An antibody Fv against the Sm domain of zebrafish Enhancer of mRNA-decapping protein 3

A tryptophan in a loop near the N-terminus marks this site on the target, the Sm domain of Enhancer of mRNA-decapping protein 3 from Danio rerio. Both antibody chains meet it and reach onward to nearby strands and loops. Every structure and every verdict on binding here comes from computation, with no experimental measurement behind it.

Target sequence: MALDWVGNLVSIHCGPTLGVYQGEISSVDQTSQTISLRNPFHNGVKCTVPEVTFSAMDIKDLKILEIS

Starting antibody: VH: EVTLKESGPALVKPTQTLTLTCTFSGFSLSEVLSGVGWIRQPPGKALEWLANILWDDRKAYNPSLKNRLTISKDTSKNQVVLTMTNMDPVDTATYYCARFHLLRDMVWGQGTMVTVSS VL: DIQMTQSPSSLSASVGDRVTITCLASEDIYNFLAWYQQKPGKAPKLLIYAADTLESGVPSRFSGSGSGTDYTLTISSLQPEDFATYYCQQSNSLQLTFGGGTKVEIK

Antibody residues carry HC for the heavy chain or LC for the light chain, and unprefixed residues belong to the target. Numbering runs sequentially along each chain. Each mutant is built on and compared with the template, the best design so far.

What follows from HC L102→S in CDR-H3? The modelled interaction gets weaker, and the template stays. The leucine lies against W5 and V28 and forms a backbone hydrogen bond with Q30. Small, polar serine probably cannot replace that hydrophobic packing, although the mutant's placement is too uncertain to assign contacts.

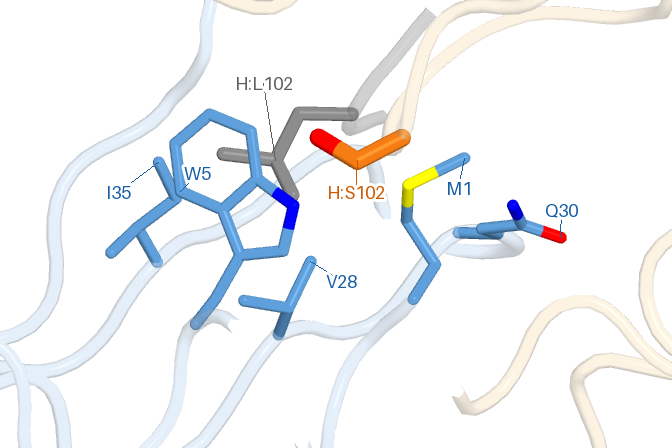
HC L102→S is shown with the old side chain gray, the new one orange, and target residues including W5, V28 and Q30 blue. Each close-up shows one of several predicted models, with close polar atoms joined by dashes; the description keeps to bonds found in a majority of the models.

How do HC L33→F and HC L102→I fare together? They come out behind in the prediction and are dropped. In the template, HC L33 of CDR-H1 touches L62, while HC L102 meets W5 and V28. Both replacements are hydrophobic, so shape may be the problem, but no reliable complex emerges and neither can be blamed alone.

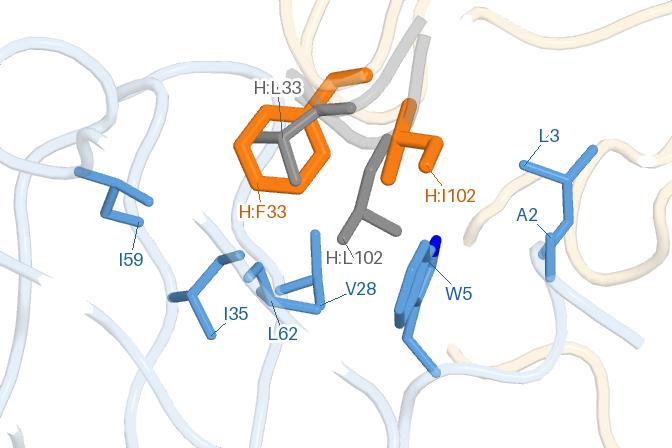
HC L33→F and HC L102→I appear with target W5, V28 and L62.

What does LC F32→L do in CDR-L1? It brings a large predicted gain and becomes the template. Phenylalanine contacts W5 and V28, whereas leucine contacts V28 and Q30. The smaller side chain plausibly fits better beside the Q30 loop, enough to outweigh giving up W5.

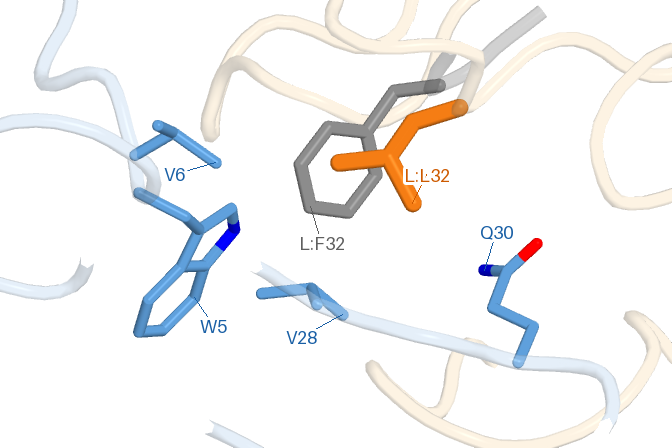
LC F32→L is shown beside target W5, V28 and Q30.

Does HC V32→P in CDR-H1 change the picture? The prediction is about level, so the template stands. Valine touches D61, proline adds I59 and K60, and HC L102 picks up I35. Wider contact does not necessarily mean a more favorable fit.

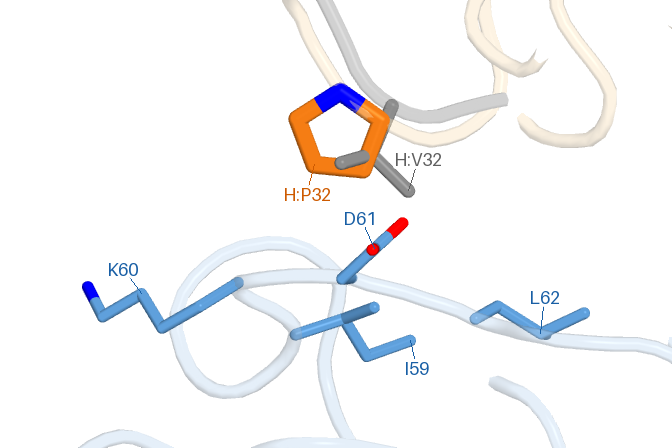
HC V32→P appears with target I59, K60 and D61.

What if HC V32→P comes with HC M106→Q and LC N92→Q? The modelled interface improves, and all three enter the template. Proline adds K60 to the D61 contact, while HC position 106 has no lasting contact either way. In CDR-L3, LC Q92 keeps the asparagine's hydrogen bonds to the W5 and V6 backbone and its packing against V6. These contacts do not reveal which mutation is responsible.

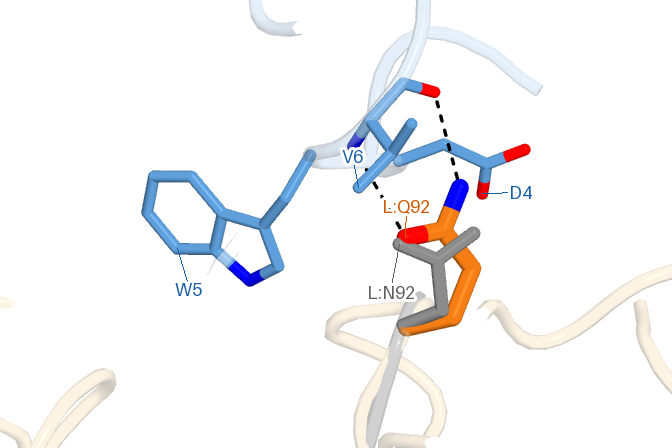
LC N92→Q is drawn with target D4, W5 and V6.

Where does HC R58→S with the reversal LC Q92→N land? It is inferior by the score and is set aside. In CDR-H2, arginine rests against I64, but serine only grazes M1. The LC contacts look unchanged, yet either mutation could carry the cost.

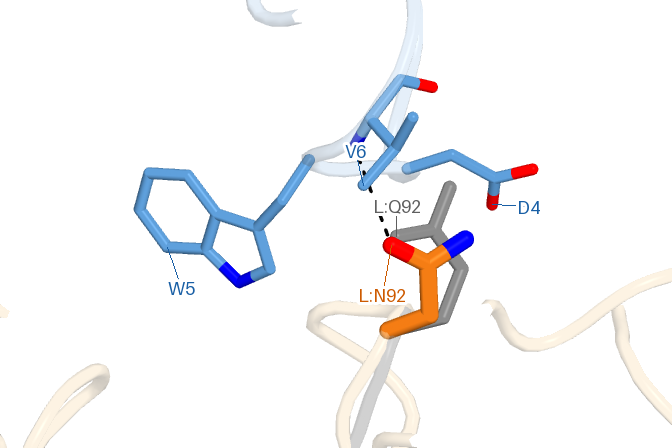
LC Q92→N is drawn with target D4, W5 and V6.

And HC R58→S paired with HC V36→N? The score hardly moves, and neither is kept. HC position 36 has no stable target contact before or after. Serine gives up I64, and HC L54 and HC W55 leave W5, while new contacts include HC L33 with I59 and HC A60 with L3. Tolerance of serine here hints that the previous predicted loss comes from LC Q92→N, though neither mutant isolates it.

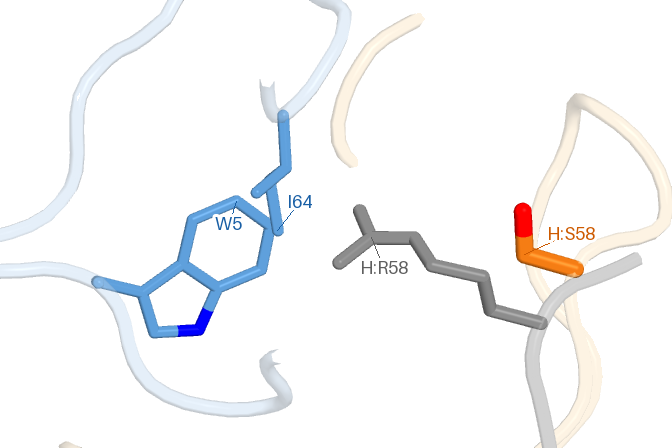
HC R58→S appears with target W5 and I64.

What comes of HC L103→M with LC L94→I? The pair comes out slightly ahead in the prediction and joins the template. In CDR-H3, methionine retains Q33, I35 and A56 and also reaches V28 and T34. In CDR-L3, isoleucine preserves the backbone hydrogen bond with L3 and the packing against L3 and W5. Either longer reach or altered branching could account for the difference.

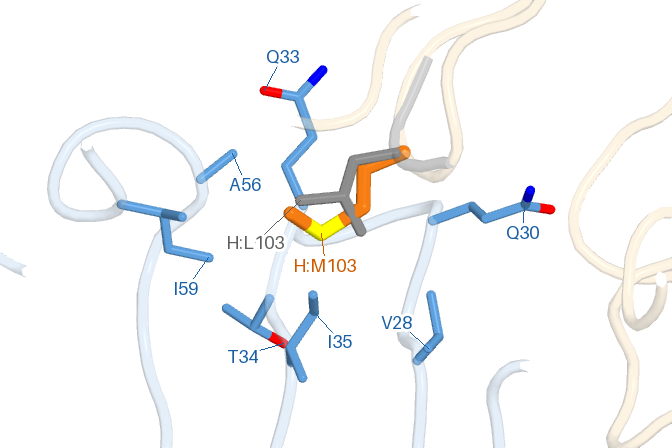
HC L103→M is shown among target V28, Q33, T34, I35 and A56.

How does LC Q92→M compare? The modelled interface deteriorates, so glutamine stays. Methionine keeps the backbone pairing with W5 and still touches V6, but the hydrogen bond to the V6 backbone disappears. Its side chain has no donor, a likely cost that a new bond from LC S93 to D4 does not repay.

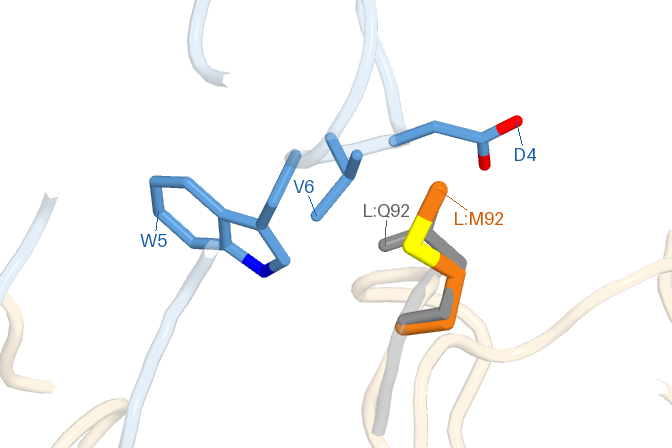
LC Q92→M appears beside target D4, W5 and V6.

What is the effect of LC Q95→Y in CDR-L3? It is a predicted loss and is not retained. Both side chains lie against L3. Elsewhere, LC Q92 gains packing with W5 and LC S93 bonds to D4, while HC L54 loses W5. The bulky ring may shift how the chains share the tryptophan, but the cause is unclear.

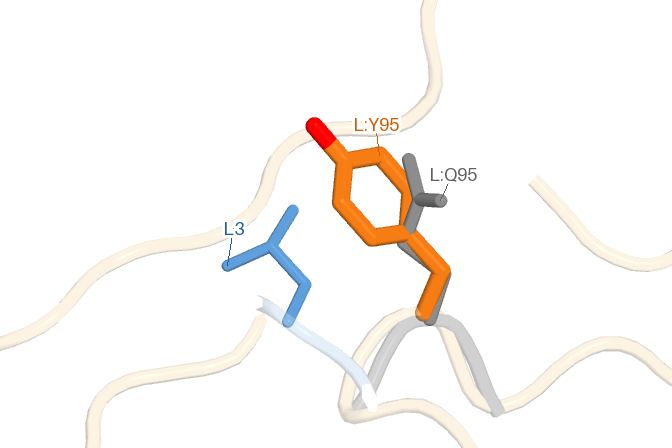
LC Q95→Y is shown with target L3.

What about HC E31→T, HC S34→N and LC S91→T together? The mutant is inferior by the score, leaving the template unchanged. Neither CDR-H1 position engages the target consistently, and LC position 91 only brushes W5 and Q30 in both forms. Added contacts elsewhere, with I59, Q33 and D4, do not explain the result.

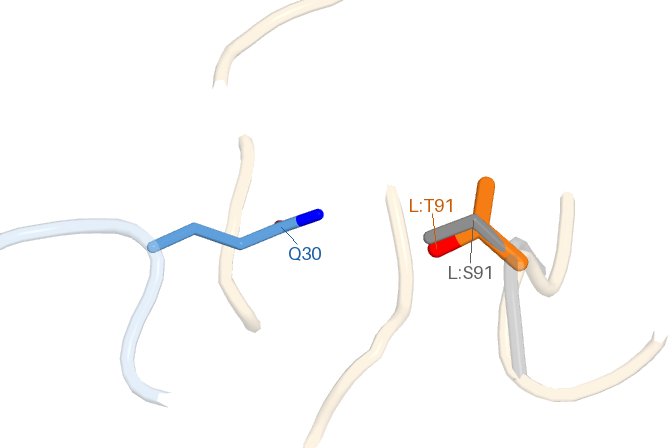
LC S91→T is shown with target Q30.

How does HC W55→Y play out in CDR-H2? The modelled interaction weakens, and tryptophan is kept. Its broad ring lies against W5 and L62, and it hydrogen bonds to D61. Tyrosine bonds to D61 and the L62 backbone but loses that packing. Even with a new salt bridge between HC R58 and E66, polar contacts seem a poor substitute for the larger aromatic surface.

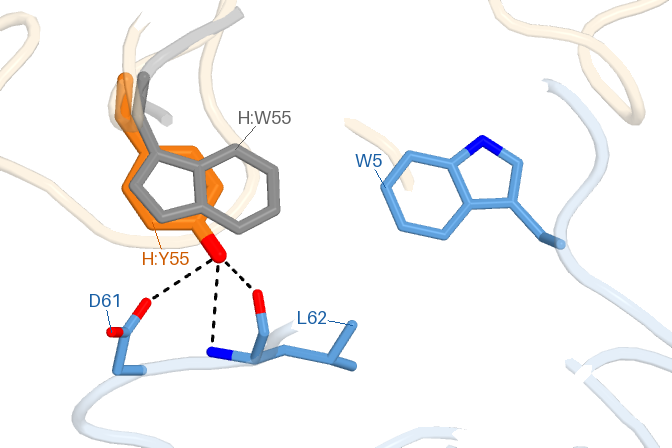
HC W55→Y appears with target W5, D61 and L62.

What happens on reverting HC M103→L? There is a slight predicted gain, and this becomes the template. Leucine lets go of V28 but holds Q33, T34, I35 and A56. Methionine's extra reach thus appears unnecessary, which points to LC L94→I as the useful half of the earlier pair.

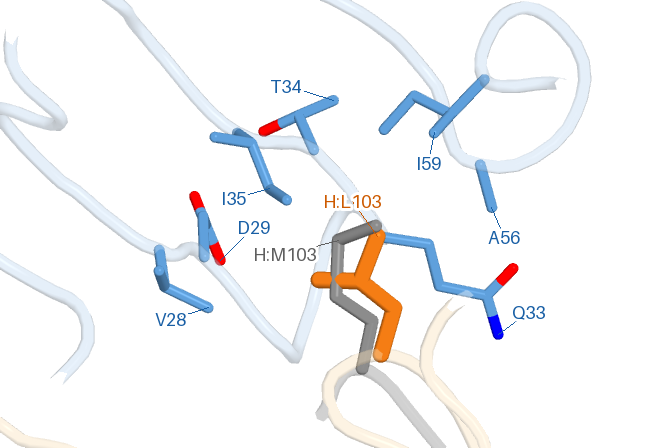
HC M103→L is shown among target V28, Q33, T34, I35 and A56.

Does HC R58→I make a difference? The prediction is essentially a tie, and arginine remains. Isoleucine contacts L3 in place of I64, while LC Q95 moves from L3 to A2. This looks like an even trade of contacts.

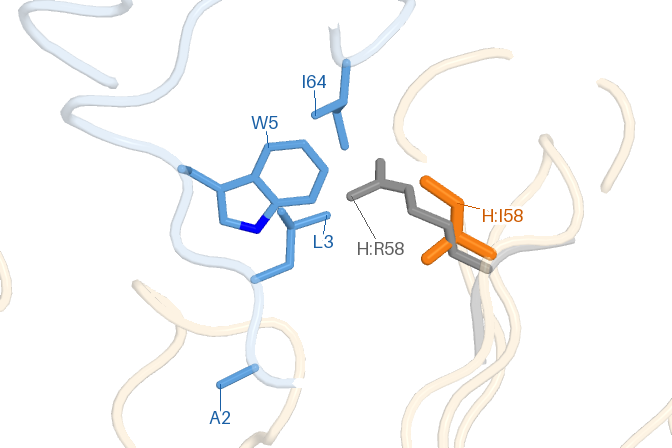
HC R58→I is drawn with target A2, L3, W5 and I64.

Where does HC P32→T leave the design? It scores about the same, so proline stays. Threonine keeps the D61 contact and swaps packing against K60 for a hydrogen bond to its backbone. Elsewhere, packing is gained at T31 and lost at I35 and T34, and these changes may cancel.

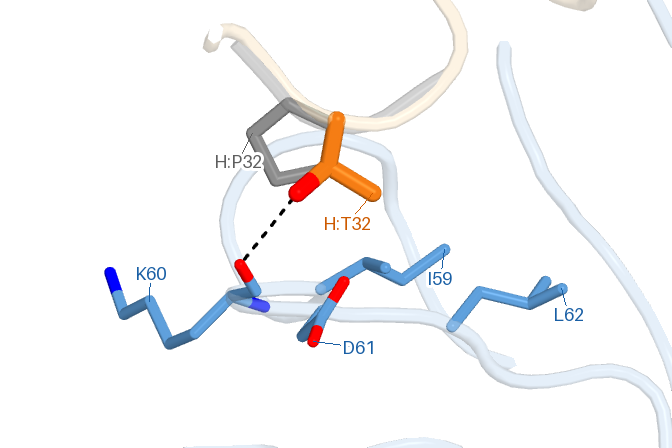
HC P32→T appears with target I59, K60 and D61.

What does HC L102→R bring? The mutant falls far behind in the prediction and is discarded. Arginine keeps the contacts with W5 and V28 and the backbone hydrogen bond with Q30, so contacts alone do not explain it. A likely reason is the cost of taking a charged group out of water and placing it in a hydrophobic spot.

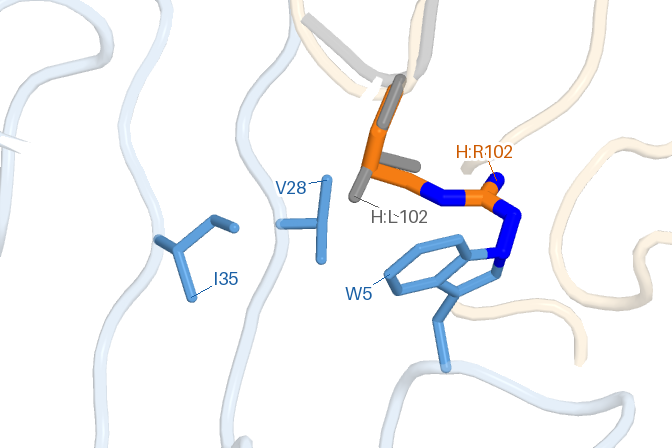
HC L102→R is shown beside target W5, V28 and I35.

The best design overall carries HC V32→P, HC M106→Q, LC F32→L, LC N92→Q and LC L94→I. It is far superior to the start by the score, and its interface is predicted with confidence.

Final antibody: VH: EVTLKESGPALVKPTQTLTLTCTFSGFSLSEPLSGVGWIRQPPGKALEWLANILWDDRKAYNPSLKNRLTISKDTSKNQVVLTMTNMDPVDTATYYCARFHLLRDQVWGQGTMVTVSS VL: DIQMTQSPSSLSASVGDRVTITCLASEDIYNLLAWYQQKPGKAPKLLIYAADTLESGVPSRFSGSGSGTDYTLTISSLQPEDFATYYCQQSQSIQLTFGGGTKVEIK

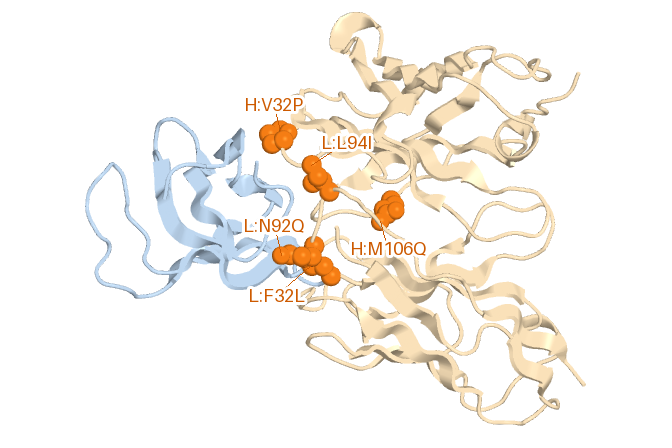
The whole final complex shows the target in pale blue, the antibody in pale orange, and side chains that differ from the start as orange spheres.

What does this target want from a binder? The predictions favor well-fitted hydrophobic side chains around W5, V28, I35 and L62: tryptophan at HC 55, leucine at HC 102 and, by small margins, leucine at HC 103 and isoleucine at LC 94. Leucine in place of phenylalanine at LC 32, beside V28 and Q30, gives the clearest predicted gain. The predictions also favor CDR-L3 pairing with the backbone of L3 and W5, with glutamine at LC 92 bonding to the V6 backbone. HC 32 and HC 58 appear more forgiving.

They argue against a small polar or charged residue at HC 102, tyrosine at HC 55 or LC 95, and methionine at LC 92. In these models, the shape and chemistry of a side chain seem to matter more than how many target residues it touches.